# Reading substitutions in a minibinder against a DinB-like protein

The target is a DinB-like domain-containing protein from Planctomycetota.

Target sequence: MIGQMIADSGQLCIGYAKRLMTGVTQEQFARFAVVGDTVIESNHPAFILGHLSLYPCQVLEQVGANTSAVKPSEKYDALFSKHAKCLDDPNGTLYPPMEEVVEKFFSSHGAAIEALLNADDAVFSTPNPTEHLREKFSTVGSLHGFYLSGHMMLHIGQFSAWRRAMGLGPA

Starting binder sequence: SDDDEDFSAYDLAMMAVGYLEFTGNPKLFPIILKVFDYYEPIVENDEGVSENDKRNFRGQRLIIKILNEAEKAKQ

Computed backbone of the complex, before any changes:
């Protein structure tokens, strides 16, 4: 089943994100990394996980599941869309609390995994409804197969690098 | 609206870096830096890549450079 194949890949990526959270504190979560006197303006985990949390709604929609539990708020769209700029948050006033962002990441991806496992296999063969991506990802299955694997690893690698810069080591 | 950005040289570079960095092997840092060096002019000149993504690319490269120098100092 195509849904199972995508779900297995997505579950591995979710597991890596969980490992990377080990030892990360609320005070670090939305901060640019600093090494010595150098501030490193790379994406921090709040932005990375917030951004990734926007995708599950599309999975649910395209497999015909109810999206209400995972639909991003206007705040999450504003903070974490592809058009948003990642900001350093030294006072903890710009981004939602770590516990909330982490919960939304895992709950939204958990809903996507469940929806993929329950989906009719035929749905994955339908044309990708996102026309400008259809040349690269011709079907719903092809699209989600990438965005719950390579695309997640793209962002998880950024998280891993940030973690090392913060002195927390590898996950 | 949001989301559906074309797959660019930035995305290719960051995926390659992500997989190599995920190994946790510091001996790969010089290889990762070569990936960054190859893609840097392409990413910086790509008008389709957001300013945040260009900044993130530079920041990620700087992290790996610093970590590589620290690894070399242990030897």
């Amino acid at each position: 089943m195509i849904g199972q194949m995508i779900a297995d890949s997505g579950q591995l990526c979710i597991g890596y994100a969980k490992r990377l959270m080990t030892g990360v504190t609320q005070e670090q979560f939305a901060r640019f990394a600093v090494v010595g006197d150098t501030v490193i303006e790379s994406n921090h985990p709040a932005f990375i996980l917030g951004h990734l949390s926007l995708y599950p709604c599309q999975v649910l929609e395209q497999v015909g599941a109810n999206t209400s539990a995972v639909k991003p708020s206007e705040k999450y769209d504003a903070l974490f869309s592809k058009h948003a700029k990642c900001l350093d948050d030294p006072n903890g006033t710009l981004y939602p609390p770590m516990e909330e962002v982490v919960e939304k990441f895992f709950s939204s991806h958990g809903a996507a995994i469940e929806a993929l496992l329950n989906a009719d296999d035929a749905v994955f063969s339908t044309p990708n409804p996102t026309e400008h991506l259809r040349e690269k990802f011709s079907t719903v299955g092809s699209l989600h197969g990438f965005y719950l694997s390579g695309h997640m690893m793209l962002h998880i690698g950024q998280f891993s690098a940030w973690r090392r810069a913060m002195g927390l080591g590898p996950a | 609206s949001d989301d559906d950005e074309d797959f660019s040289a930035y995305d290719l570079a960051m995926m390659a870096v992500g997989y190599l960095e995920f190994t946790g092997n510091p001996k790969l840092f010089p290889i990762i830096l070569k990936v960054f060096d190859y893609y840097e002019p392409i990413v910086e000149n790509d008008e389709g890549v957001s300013e945040n993504d260009k900044r993130n690319f530079r920041g990620q490269r700087l992290i790996i450079k610093i970590l590589n120098e620290a690894e070399k100092a242990k030897q």

All structures and binding effects described here are computed, not measured.

## Round 1: N45K/F57M

Binder residues N45, in helix 2, and F57, in helix 3, make no lasting contact with the target. What is your call on N45K/F57M: keep, cut, or indifferent?

Result: Keep; predicted binding improves, and this becomes the working design. Neither new side chain engages the target. Elsewhere, binder D11 meets target L154, while binder D3 loses its salt bridge to target K82. These contacts do not explain the gain.

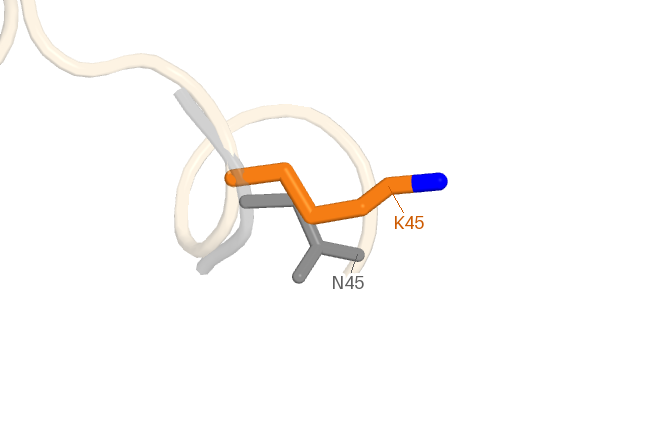
N45K has no target residue near enough to draw; close-ups show the old side chain in gray, the new in orange and target residues in blue. These views use one predicted model apiece and draw its polar contacts as dashes; only those that persist from model to model count as bonds in the text.

## Round 2: F22E/L62R

Binder F22, in helix 1, lies against target Y16, R19, L20, M153, I156 and S160. Binder L62, in helix 3, grazes target T38 and I40. Is the binder with F22E/L62R expected to be weaker or stronger?

Result: Weaker in the prediction, so both are dropped. E22 only brushes target Y16 and M153, and R62 stays peripheral. A carboxylate probably suits this largely nonpolar patch poorly, though L62R may share the blame.

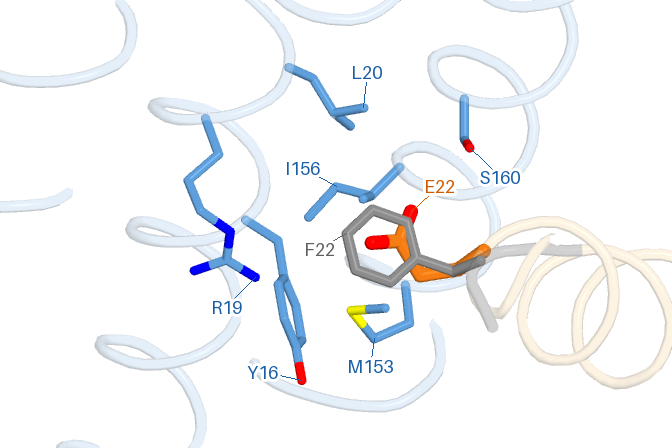
F22E with target Y16, R19, L20, M153, I156 and S160.

## Round 3: L12E/F22Y/N68D

Binder L12, in helix 1, and N68, in helix 3, have no persistent target partner, while F22 covers the patch around target Y16 and M153. Is L12E/F22Y/N68D deleterious to binding?

Result: No; it is predicted to be advantageous, and all three enter the working design. Y22 keeps a ring against target Y16 and M153, while E12 and D68 stay out of contact. Binder L20 now meets target S160 and R164, and the backbone of binder D4 hydrogen-bonds to target K82. The pose may have settled more favorably, but no single substitution can be credited.

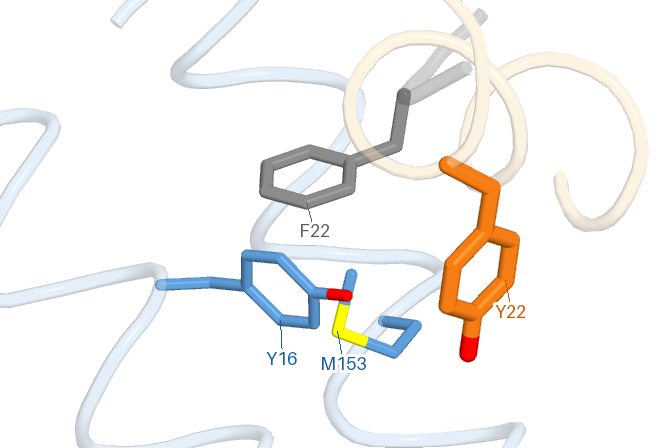
F22Y with target Y16 and M153, the old binder overlaid on the new pose.

## Round 4: Y22D/G59A

Binder Y22 rests on target Y16 and M153, and G59, in helix 3, just reaches target I40 and S42. Say we engineered in Y22D/G59A. Gain, loss, or no real change?

Result: A large predicted loss, and neither is kept. D22 retains only a faint contact with target M153, while A59 sits against target E41 and S42. Binder V17 and L20 also lose contacts. A short, charged aspartate likely cannot cover the patch, though the added methyl at 59 could also crowd the target loop.

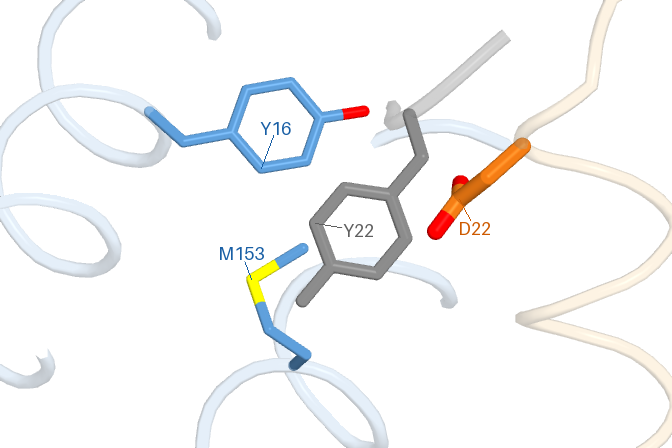
Y22D with target Y16 and M153.

## Round 5: D2H/Y10L

Binder D2, in the N-terminal loop, brushes target K82 and H83. Binder Y10, in helix 1, lightly touches target Q158. Does D2H/Y10L compromise recognition of the target?

Result: Yes, modelled recognition suffers badly, and the working design stands. Neither new residue holds a target contact, and binder E21 loses its salt bridge to target R164. The light contacts of the replaced residues hardly account for so large a drop, so the effect may be indirect.

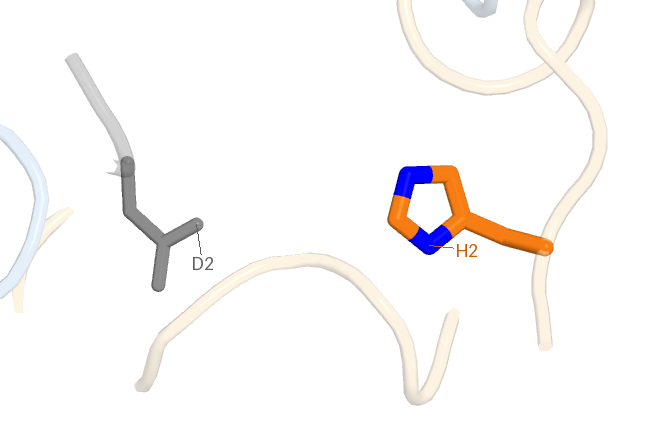
D2H, the old binder overlaid on the new pose, with no target residue near enough to draw.

## Round 6: L20I/R55E/L67N

Binder L20, in helix 1, contacts target S160, A161 and R164, with a backbone hydrogen bond to the last. In helix 3, binder R55 lies along target E41 and K85, despite sharing the lysine's charge, and hydrogen-bonds to the C86 backbone. Binder L67 touches target R164. Should L20I/R55E/L67N be avoided?

Result: Yes, predicted binding drops, and all three are discarded. I20 loses touch with the target, while N67 still reaches R164. E55 forms a salt bridge with target K85, but sits near the like-charged E41 and gives up the C86 bond. The reversal seems to trade one repulsion for another, although the loss at 20 could matter as much.

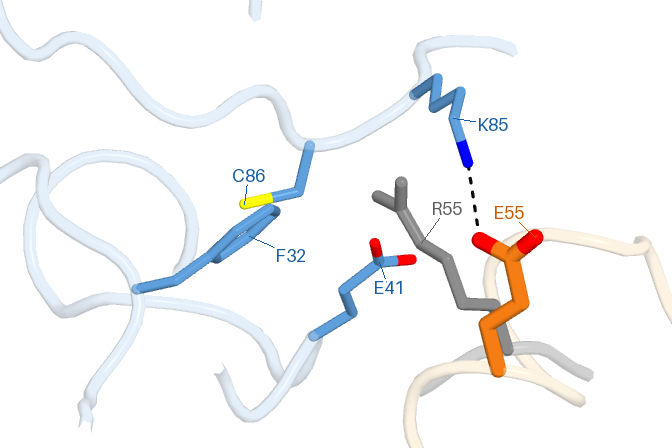
R55E with target F32, E41, K85 and C86.

## Round 7: D4N

Binder D4, in the N-terminal loop, touches target H132 and makes a backbone hydrogen bond to target K82. Your call on D4N: keep, cut, or indifferent?

Result: Indifferent; predicted binding is about flat, and D4 stays. N4 moves against target S81, while binder D6 picks up a salt bridge to target K82 and a hydrogen bond to H132. The tail appears flexible enough for one residue to cover for another.

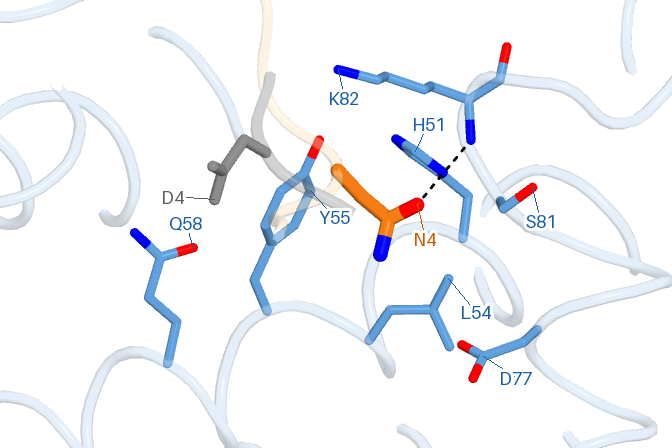
D4N with target H51, L54, Y55, Q58, D77, S81 and K82.

## Round 8: L20D/R55Y

Binder L20 meets target S160, A161 and R164, while binder R55 spans target E41, K85 and C86. Weaker or stronger: the binder with L20D/R55Y?

Result: Much weaker by prediction, so neither is carried forward. D20 only skims target Y16, G157 and S160. Y55 keeps target K85 but loses E41 and the C86 bond. As in round 6, both positions give up contacts, which suggests that the leucine's shape, the arginine's hydrogen bonding, or both are valuable.

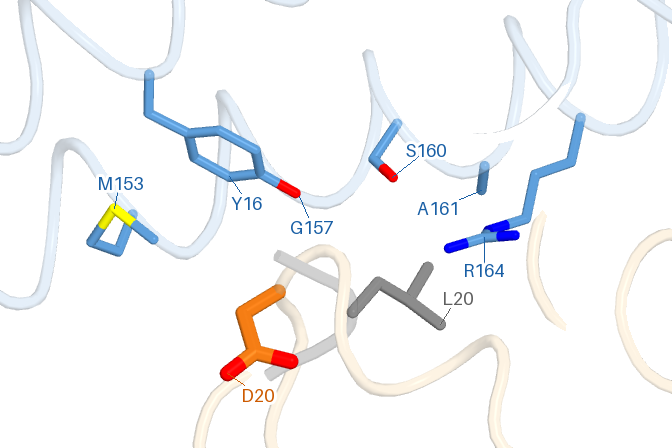
L20D with target Y16, M153, G157, S160, A161 and R164.

## Round 9: D2N

Binder D2 has only glancing contact with target K82 and H83. Is D2N deleterious to binding?

Result: No, it is predicted to be neutral, and the working design is unchanged. N2 has no regular target partner. The charge here seems dispensable, which casts suspicion on Y10L in round 5, though histidine at 2 is never tested alone.

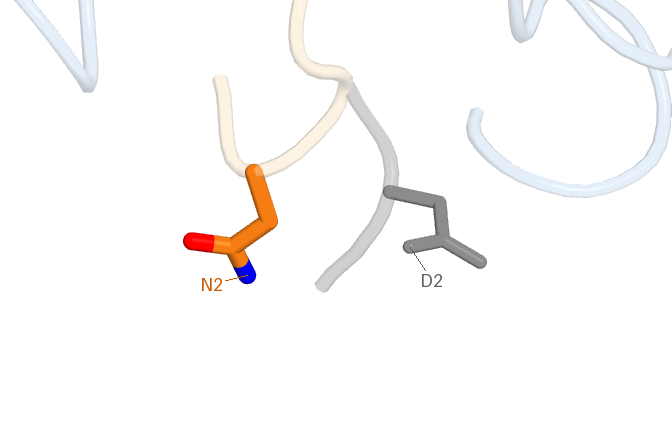
D2N, the old binder overlaid on the new pose, with no target residue near enough to draw.

## Round 10: Y39L/N56V

Binder Y39, in helix 2, does not engage the target. Binder N56, in helix 3, sits against target N43 and hydrogen-bonds to its backbone and to target Q158. Suppose we build in Y39L/N56V. Gain, loss, or no real change?

Result: A predicted loss, and both are set aside. V56 still touches target N43 and makes a backbone hydrogen bond to S42, but its side chain cannot replace the amide's bonds. That is a plausible cause, though L39, also out of contact, might affect the binder's fold.

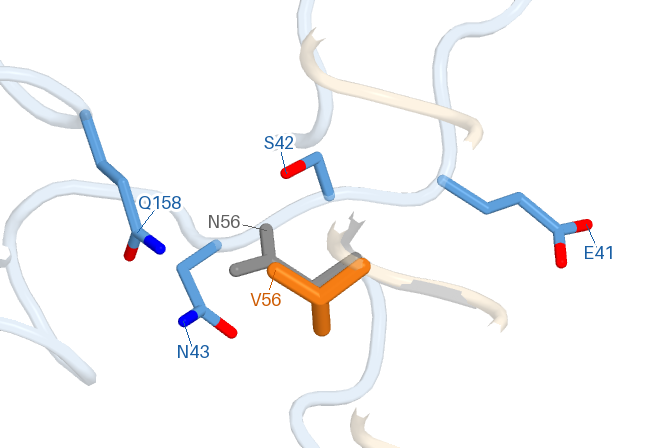
N56V with target E41, S42, N43 and Q158.

## Round 11: G18F

Binder G18, in helix 1, lies just within reach of target M153 and G157. Does G18F compromise recognition?

Result: Yes, predicted recognition is compromised, and glycine stays. F18 gains contact with target Y16, M153 and I156, but binder F7 loses target K136 and binder M15 loses target F146. The ring probably displaces helix 1 where glycine allows a close approach, so new local contacts need not mean a better fit.

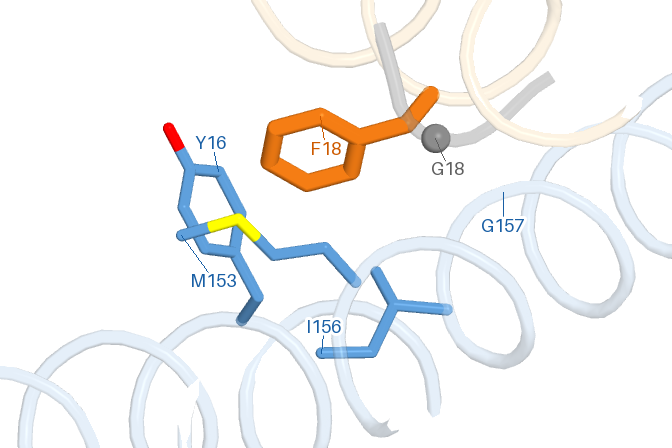
G18F with target Y16, M153, I156 and G157.

## Round 12: Y22Q

The ring of binder Y22 leans on target Y16 and M153. Should Y22Q be avoided?

Result: Not necessarily; it is neutral in the prediction, and Y22 remains. Q22 reaches both of the same residues. An aromatic ring is apparently not required, and the contrast with glutamate and aspartate hints that negative charge is the liability, though both acids came with other substitutions.

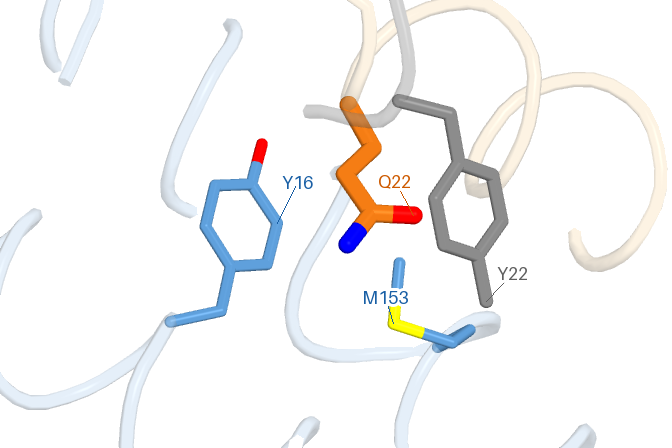
Y22Q with target Y16 and M153.

## Round 13: I64Y

Binder I64, in helix 3, makes no sustained contact with the target. Keep, cut, or indifferent: what is your call on I64Y?

Result: Keep; computed binding improves, and Y64 joins the working design. The tyrosine reaches target A161. Binder M15 and Y19 now meet target G150, with Y19 hydrogen-bonding to its backbone, while binder M15 lets go of target F146 and binder L20 of target S160. The longer side chain likely fills space beside the small alanine that isoleucine could not reach.

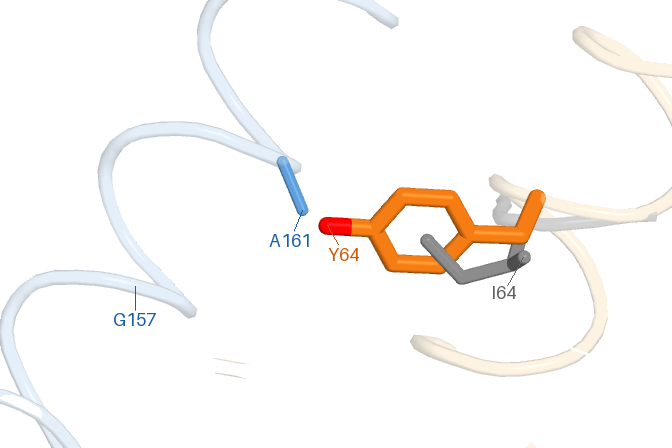
I64Y with target G157 and A161.

## Round 14: D2L/Y22F/I66L

Binder D2 grazes target K82, Y22 contacts target Y16 and M153, and I66, in helix 3, touches target V35. Is the binder with D2L/Y22F/I66L weaker or stronger?

Result: Neither; predicted binding is about the same, and none is adopted. L2 finds target Y55 and Q58, F22 adds target L12 to its partners, and L66 keeps V35. Unless the effects cancel, the hydroxyl at 22 matters little and either aliphatic residue serves at 66.

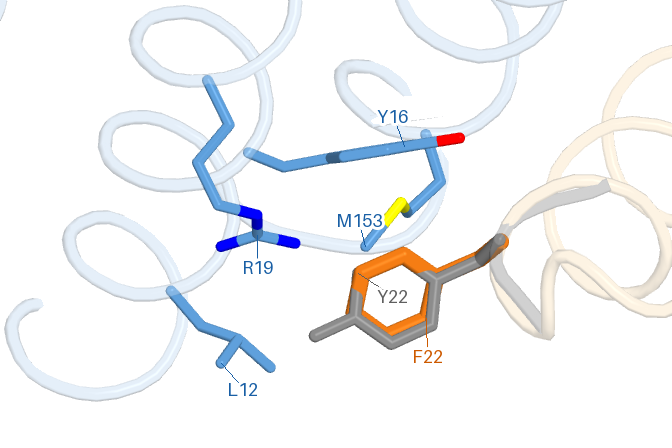
Y22F with target L12, Y16, R19 and M153.

## Round 15: Y22M

Binder Y22 still covers target Y16 and M153. Is Y22M deleterious to binding?

Result: No, the modelled effect is neutral, and tyrosine is retained. M22 preserves both contacts, although binder M15 loses target L154 and binder Y19 loses its bond to target G150. Like glutamine, methionine seems to offer enough uncharged reach for this patch.

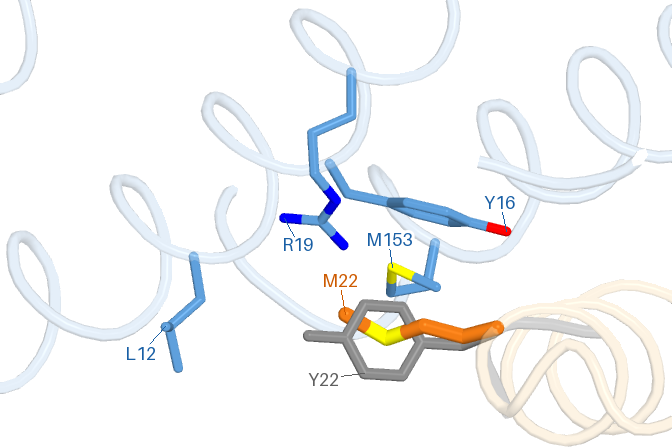
Y22M with target L12, Y16, R19 and M153.

## The final design

The best design overall comes from round 13 and carries L12E/F22Y/N45K/F57M/I64Y/N68D. It is predicted to bind far better than the starting binder, with a confidently modelled interface.

Final binder sequence: SDDDEDFSAYDEAMMAVGYLEYTGNPKLFPIILKVFDYYEPIVEKDEGVSENDKRNMRGQRLIYKILDEAEKAKQ

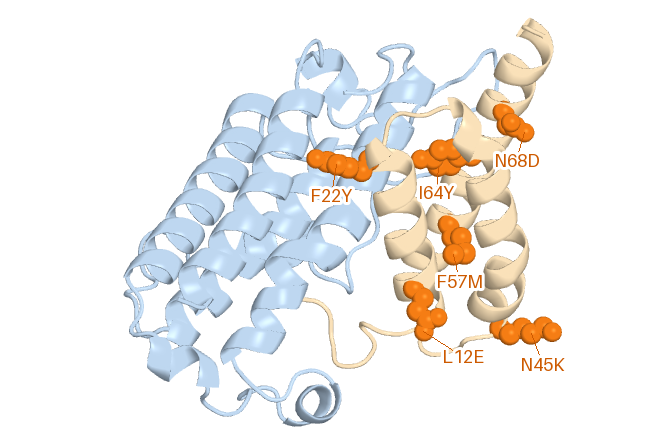
The final complex, with the target in pale blue, the binder in pale orange and side chains that differ from the start as orange spheres.

## What this target wants

The predictions favor a binder that engages through helices 1 and 3. In helix 1, binder M14, M15 and Y19 lay nonpolar surface over target G150, M153 and L154, while E21 bonds to target S160 and R164. These are contacts in the model, untested by substitution. Glycine is preferred to a bulky ring at 18. Position 22 accepts a sizable uncharged side chain against target Y16 and M153, with tyrosine, phenylalanine, glutamine and methionine faring alike.

In helix 3, the predictions favor hydrogen-bonding side chains toward the target's loops: R55 for the C86 backbone, and N56 for N43 and neighboring helical Q158. Farther along, binder I63, I66 and L67 supply nonpolar contact, and tyrosine at 64, reaching target A161, is the only gain isolated to one substitution. Binder positions 2 and 4 tolerate asparagine, and new tail contacts bring no evident benefit.

The clearest thing to avoid is phenylalanine at 18. Acids at 22 and replacements of binder Y10, L20, R55 or N56 also accompany poorer predicted binding, though always alongside other substitutions.